Q: The target is a glutaredoxin domain-containing protein from Cyclophyllidea.

Target sequence: MDSRSFIEAKIAQRPILLIGKAYDPLSREVAQYLKNLDLNKGHNNIFEELYIDQRQDVSVIDTYIYHKWLTKCRTVPHLFIRGEYIAGGMDLIWLLRKGVLRKLLTNQCIC

Starting antibody Fv, numbered sequentially along each chain: VH: EVQLVESGGGLVQPGGSLRLSCAASGFTIYWRDNNWVRQAPGKGLEWVSYIARFDDKTYYADSVKGRFTISRDNAKNSLYLQMNSLRAEDTAVYYCARAPASFPFNPGSGTIEYWGQGTLVTVSS VL: DIVMTQSPLSLPVTPGEPASISCRSSQSLVDSDGDNELDWYLQKPGQSPQLLIYLASNRYSGVPDRFSGSGSGTDFTLKISRVEAEDVGVYYCMQGLSDDTFGQGTRLEIK

Predicted complex (target, then binder):
Amino acid sequence: MDSRSFIEAKIAQRPILLIGKAYDPLSREVAQYLKNLDLNKGHNNIFEELYIDQRQDVSVIDTYIYHKWLTKCRTVPHLFIRGEYIAGGMDLIWLLRKGVLRKLLTNQCIC
Amino acid sequence: EVQLVESGGGLVQPGGSLRLSCAASGFTIYWRDNNWVRQAPGKGLEWVSYIARFDDKTYYADSVKGRFTISRDNAKNSLYLQMNSLRAEDTAVYYCARAPASFPFNPGSGTIEYWGQGTLVTVSS
Amino acid sequence: DIVMTQSPLSLPVTPGEPASISCRSSQSLVDSDGDNELDWYLQKPGQSPQLLIYLASNRYSGVPDRFSGSGSGTDFTLKISRVEAEDVGVYYCMQGLSDDTFGQGTRLEIK
Repeated sequence: MDSRSFIEAKIAQRPILLIGKAYDPLSREVAQYLKNLDLNKGHNNIFEELYIDQRQDVSVIDTYIYHKWLTKCRTVPHLFIRGEYIAGGMDLIWLLRKGVLRKLLTNQCIC
Repeated sequence: EVQLVESGGGLVQPGGSLRLSCAASGFTIYWRDNNWVRQAPGKGLEWVSYIARFDDKTYYADSVKGRFTISRDNAKNSLYLQMNSLRAEDTAVYYCARAPASFPFNPGSGTIEYWGQGTLVTVSS
Repeated sequence: DIVMTQSPLSLPVTPGEPASISCRSSQSLVDSDGDNELDWYLQKPGQSPQLLIYLASNRYSGVPDRFSGSGSGTDFTLKISRVEAEDVGVYYCMQGLSDDTFGQGTRLEIK
């Protein structure tokens, strides 16, 4: 499965997908927030965090996301909800810190 | 597949009002910034209005401020443009248009990624 | 307000030959992220505008590689390496830095 097909399968597979890099503090901050909502274990497979920084194809994945969603730069994290791109990088941190992300998840009946 | 379908255009007298609609499919309209852009017959493109994702902030070109109101209905996945006090120079094809997923540098600005087919508004006595 | 000036306004070309369209802004289009907020759109006869190039030099999905954008600051160029019949239409540059503003358009025609 090529890098494009792999990423698209992940986006389709989970209601909430966070693509990030384990070394990146912003990725970890958003991932920790989402983990603290306790969306998954034991019942539904709602949230997945996908760290790409140790993958051989990380540059291909970065380039694919950049061009498909016009992200303006190749920064992480990237958040997808029900197959749609929501935000990445500092924009996603803004949504988190302003409470917008919580409201968005509530409106989707996810948490 | 992403679609934007405008409707509600027509002939209206100067000083009149008209409401344009834009039905979105293939994406969640609340999660993207959206625009109205117009084109007078035989002329170039002019940005008209913008509504920001999530926080409902609205922005307008100086030529329409105070007369036009952009809005959306998330339950209907639709964008609207209420046009009041219409003038002959408002005659144009009006396009509903979606911004990319990235946030713009300035609110009310940025790339226009996807365009609907347009609806014609004619303001004539 | 930012004024966008295109040249030429009319561009007759022979199929297979290159074409070049210039766009100049009244002030720098570099944003705080270092991106040039300059896009190119094509409006084919009887159609809605379509995005060709975003942020000065990035081809939008599905745009042939014969289209390229270049420039920075206030001076930008769209090039078509070999014009084809389907390239006929009006080309617009647009600044996306403040209250989106279009150039007046360049009509590309086959001679």

A: All structures and binding outcomes here are computer predictions, not measurements.

Q: What is the expected effect of changing heavy alanine 101 to isoleucine, light tyrosine 54 to phenylalanine and light tyrosine 60 to valine?

A: Binding is expected to diminish sharply, so the starting design remains the parent. Heavy Ile101 keeps target Tyr85 but loses Trp69. Light Phe54 lacks the hydroxyl that bonded to target His67, and the shorter light Val60 hardly reaches target Leu70.

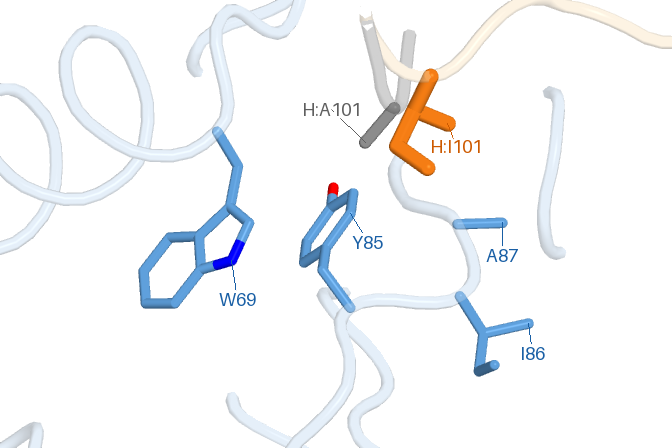
Heavy alanine 101 to isoleucine near target Trp69 and Tyr85, with the old side chain gray, the new orange and target residues blue. In every panel, a dashed line is a polar contact in that particular model; some don't hold up in repeat predictions, and the text doesn't count them.

Q: Is it good or bad news to change heavy phenylalanine 54 to isoleucine, light leucine 55 to phenylalanine and light tyrosine 60 to glutamine?

A: Bad news for predicted binding. In CDR-H2, heavy Phe54 covers target Leu95, Val100 and Leu104, whereas isoleucine reaches only Val100, suggesting that this hydrophobic patch needs a broad ring. Light Phe55 still meets target Lys72, but light Gln60 only grazes target Leu70.

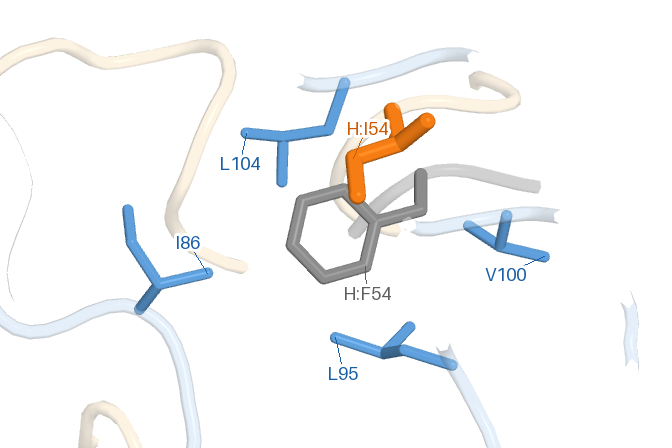
Heavy phenylalanine 54 to isoleucine beside target Leu95, Val100 and Leu104.

Q: Which is predicted to bind more tightly, the parent or a variant taking heavy phenylalanine 27 to glutamine, arginine 53 to serine and phenylalanine 103 to lysine?

A: The parent, by a wide predicted margin. Heavy positions 27 and 53 have little contact to lose. Heavy Lys103, however, gives up phenylalanine's backbone hydrogen bond to target Asp91 and its packing against Asp91 and Leu95, and the antibody shifts on the target.

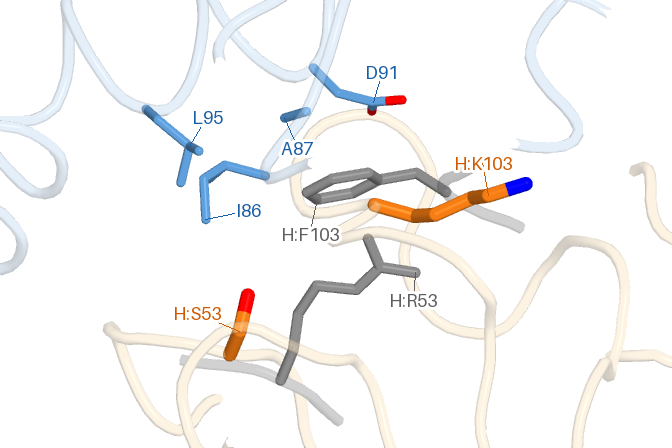
Heavy phenylalanine 103 to lysine and arginine 53 to serine near target Ile86, Asp91 and Leu95.

Q: How does predicted affinity respond to changing heavy serine 102 to asparagine and glutamate 113 to glutamine?

A: It is expected to fall. Heavy Asn102 preserves the hydrogen bond to target Leu70's backbone but loses Lys72, and neighboring heavy Ala101 leaves target Trp69. Heavy Gln113 gains packing on target Leu70, apparently too little to compensate.

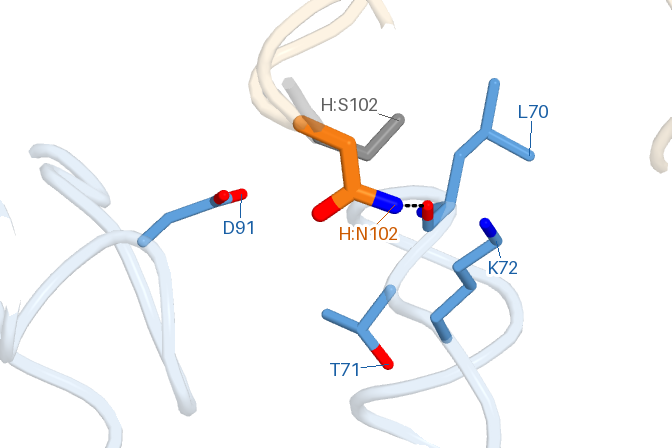
Heavy serine 102 to asparagine beside target Leu70, Thr71 and Lys72.

Q: Does modelled binding get worse or better with heavy proline 100 to methionine, serine 102 to valine and glutamate 113 to tyrosine?

A: Far worse, in the prediction. All three CDR-H3 positions lie against or near target Leu70, and all grow bulkier. Crowding is plausible, but the variant finds no reliable placement, so its contacts cannot be read.

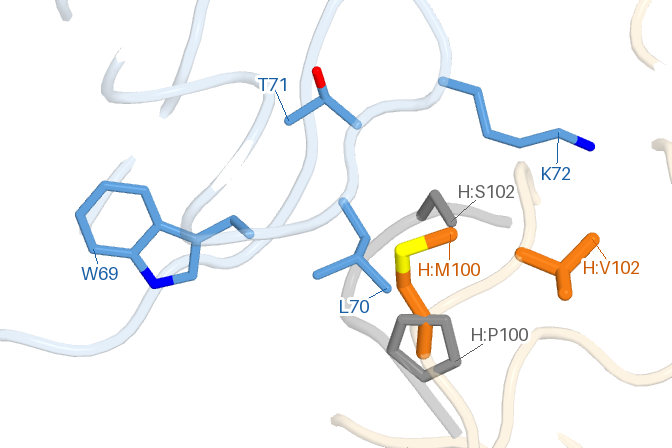
Heavy serine 102 to valine and proline 100 to methionine, laid onto the parent's pose near target Leu70, Thr71 and Lys72.

Q: What should we expect from heavy alanine 101 to proline with light aspartate 35 to asparagine?

A: Enhanced predicted binding, making this the new parent. Heavy Pro101 retains alanine's contacts with target Trp69 and Tyr85 and may stiffen the loop. Light position 35 only brushes target Lys72 either way. That lysine trades a salt bridge with light Asp31 for a hydrogen bond with the heavy Phe103 backbone.

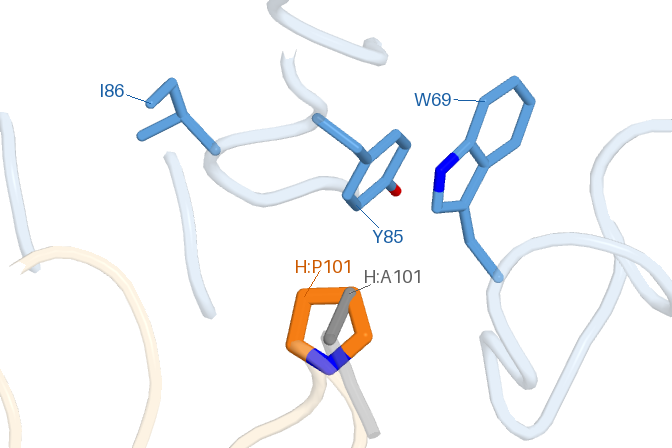
Heavy alanine 101 to proline beside target Trp69 and Tyr85.

Q: Are heavy proline 100 to serine, proline 104 to leucine and glutamate 113 to glutamine good or bad news?

A: Bad news, as modelled. Heavy Leu104 reaches target Asp91, Trp94 and Leu95, where proline only skimmed Lys72, and heavy Ser100 and Gln113 both rest on target Leu70. But CDR-H3 loses backbone hydrogen bonds with target Leu70 and Lys72 and its contact with Trp69, which may outweigh the gains.

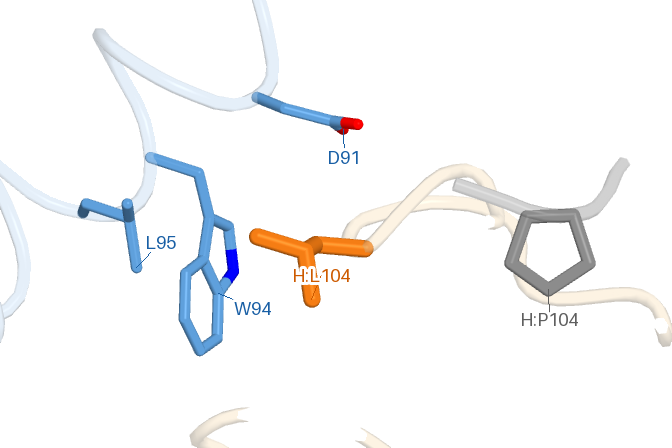
Heavy proline 104 to leucine near target Asp91, Trp94 and Leu95, with the parent laid onto the new pose.

Q: Compare the parent with heavy threonine 28 to isoleucine, heavy phenylalanine 54 to tyrosine and light asparagine 58 to aspartate. Which is expected to bind more tightly?

A: The parent is predicted to, by far. Heavy Tyr54 and light Asp58 keep their predecessors' contacts, though a hydroxyl may suit the hydrophobic patch poorly. The clearest loss is in CDR-H1, where heavy Thr28 bonded to target Glu84 through both backbone and hydroxyl, and isoleucine does neither.

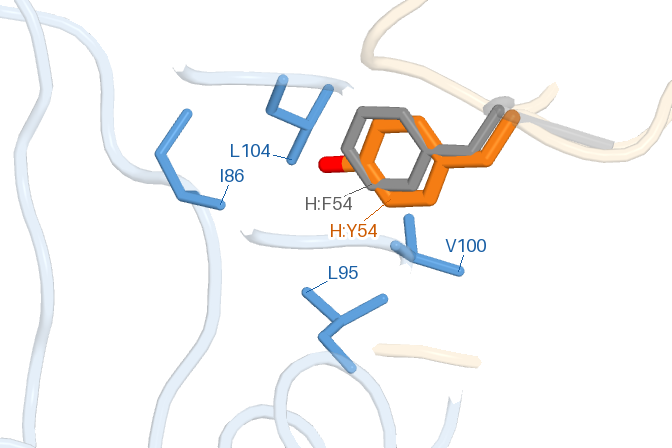
Heavy phenylalanine 54 to tyrosine among target Ile86, Leu95, Val100 and Leu104.

Q: How do heavy tryptophan 31 to tyrosine, proline 104 to leucine and phenylalanine 105 to glutamate affect computed affinity?

A: They are predicted to raise it, and this variant becomes the parent. Heavy Tyr31 loses target Ile81 but keeps Glu84, Ile86 and Leu104, and adds a hydrogen bond to Gln108. Target Asp91 gains a backbone hydrogen bond from heavy Leu104 and a salt bridge from heavy Arg53. Heavy Glu105 has no lasting contact. Since the leucine also appeared in a losing variant, its own contribution is uncertain.

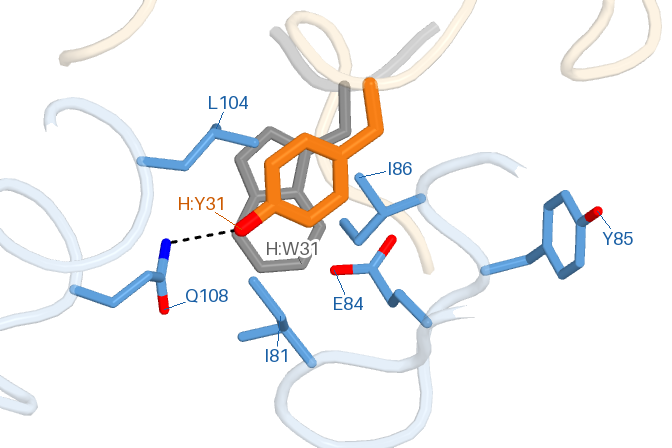
Heavy tryptophan 31 to tyrosine beside target Glu84, Ile86, Leu104 and Gln108.

Q: Is modelled binding worse or better with heavy arginine 53 to aspartate, heavy leucine 104 to tyrosine and light tyrosine 54 to phenylalanine?

A: Much worse, by prediction, with no dependable pose. Judging from the parent, heavy Asp53 would replace the salt bridge to target Asp91 with repulsion. Heavy Tyr104 adds bulk by the same aspartate, and the light framework again loses its hydroxyl for target His67.

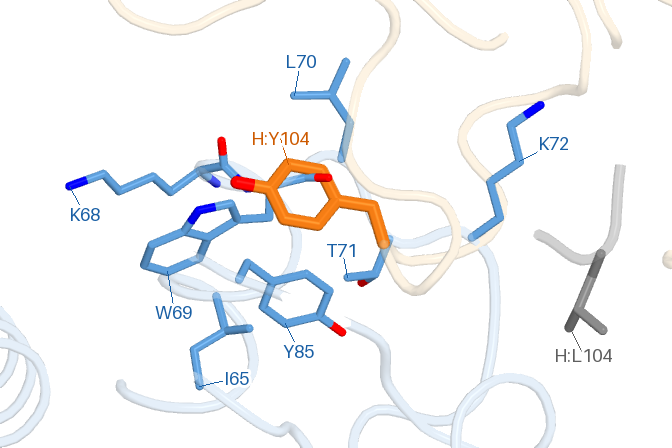
Heavy leucine 104 to tyrosine, laid onto the parent's pose, with target Trp69, Leu70, Lys72 and Tyr85.

Q: What is the expected effect of heavy proline 100 to serine, heavy serine 102 to glycine and light glutamate 37 to asparagine?

A: Binding is expected to strengthen, and all three changes pass into the new parent. Heavy Ser100 adds a hydrogen bond to target Leu70's backbone, which proline cannot donate. Heavy position 102 had already lost that bond, so glycine sacrifices little. Light Asn37 holds target Lys72 by a hydrogen bond instead of a salt bridge, and the heavy Ser109 backbone joins in.

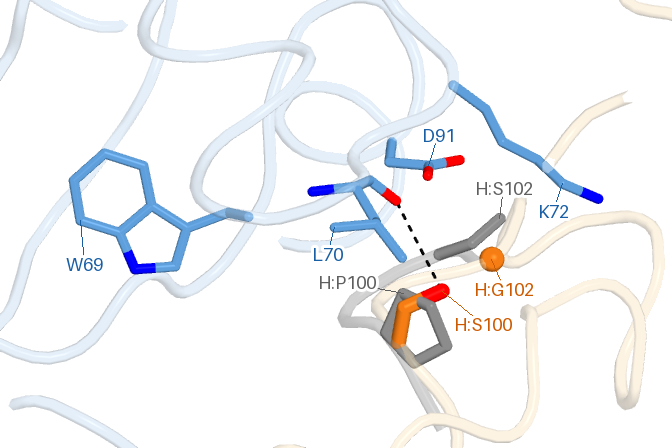
Heavy proline 100 to serine and serine 102 to glycine near target Leu70, Lys72 and Asp91.

Q: Would heavy serine 100 to isoleucine, heavy proline 101 to tryptophan and light glycine 96 to glutamine be good or bad news?

A: Very bad news for predicted binding. Heavy Ile100 loses serine's hydrogen bond, and heavy Trp101 leaves target Tyr85 for Leu70, Thr71 and Lys72. Light Gln96 bonds to that lysine by side chain instead of backbone, while heavy Ser109 lets go of it. The extra bulk probably disturbs a close fit.

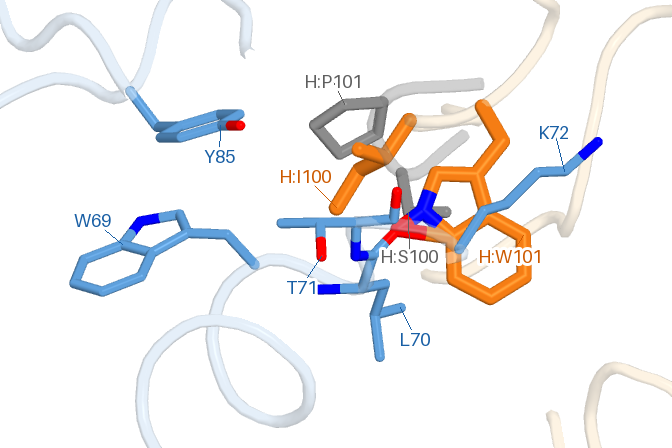
Heavy proline 101 to tryptophan and serine 100 to isoleucine near target Leu70, Lys72 and Tyr85.

Q: Which is predicted to bind more tightly, the parent or a variant taking heavy serine 100 to asparagine, glycine 102 to arginine and glycine 110 to asparagine?

A: Neither; the predictions look equivalent, so the parent stays. Heavy Asn100 exchanges the hydrogen bond to target Leu70 for packing on Lys72. Heavy Arg102 and Asn110, like the glycines, scarcely meet the target, which may explain why they are tolerated.

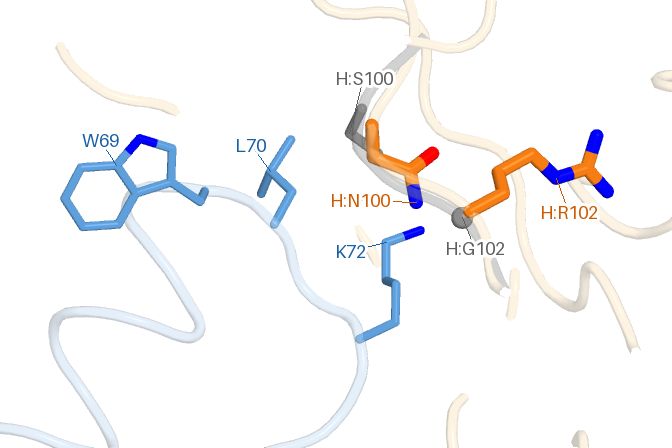
Heavy serine 100 to asparagine and glycine 102 to arginine near target Leu70 and Lys72.

Q: What happens to computed affinity with light asparagine 35 to tryptophan and tyrosine 60 to isoleucine?

A: It is predicted to stay about level, and the parent is kept. Light Asn35 now hydrogen bonds to target Tyr66 and the Lys72 backbone, whereas tryptophan lies against Tyr66 and Arg74. Light Ile60 largely loses target Leu70, while heavy Pro101 gains a backbone bond with target Lys72. These trades seem to cancel.

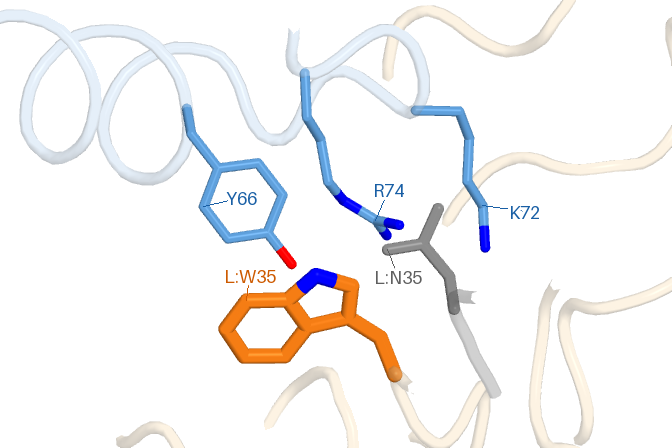
Light asparagine 35 to tryptophan near target Tyr66, Lys72 and Arg74.

Q: Which design comes out best overall?

A: The current parent, predicted to bind far better than the start, with a confidently modelled interface. It carries heavy Tyr31, Ser100, Pro101, Gly102, Leu104 and Glu105, plus light Asn35 and Asn37.

Final sequence: VH: EVQLVESGGGLVQPGGSLRLSCAASGFTIYYRDNNWVRQAPGKGLEWVSYIARFDDKTYYADSVKGRFTISRDNAKNSLYLQMNSLRAEDTAVYYCARASPGFLENPGSGTIEYWGQGTLVTVSS VL: DIVMTQSPLSLPVTPGEPASISCRSSQSLVDSDGNNNLDWYLQKPGQSPQLLIYLASNRYSGVPDRFSGSGSGTDFTLKISRVEAEDVGVYYCMQGLSDDTFGQGTRLEIK

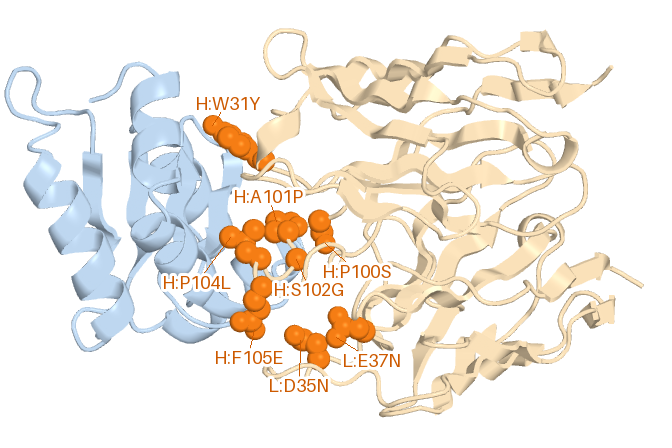
The final complex, with the target pale blue, the antibody pale orange and changed side chains as orange spheres.

Q: What does this target want from a binder?

A: Every variant combines changes, so individual preferences are inferences. The predictions favor heavy Phe54 and Leu104 on the hydrophobic surface around target Leu95, and heavy Arg53 opposite target Asp91. They favor hydroxyls at heavy Thr28, heavy Tyr31 and light Tyr54, for target Glu84, Gln108 and His67 respectively.

Along the target's Leu70 to Lys72 loop, they favor a small polar residue at heavy 100, with compact heavy Pro101 against nearby target Tyr85. Neutral light Asn35 and Asn37 and the antibody backbone can hold target Lys72 without a salt bridge.

The predictions argue against large hydrophobic side chains at heavy 100 and 101, an acid at heavy 53, and losing those hydroxyls or the rings at heavy 54 and 103.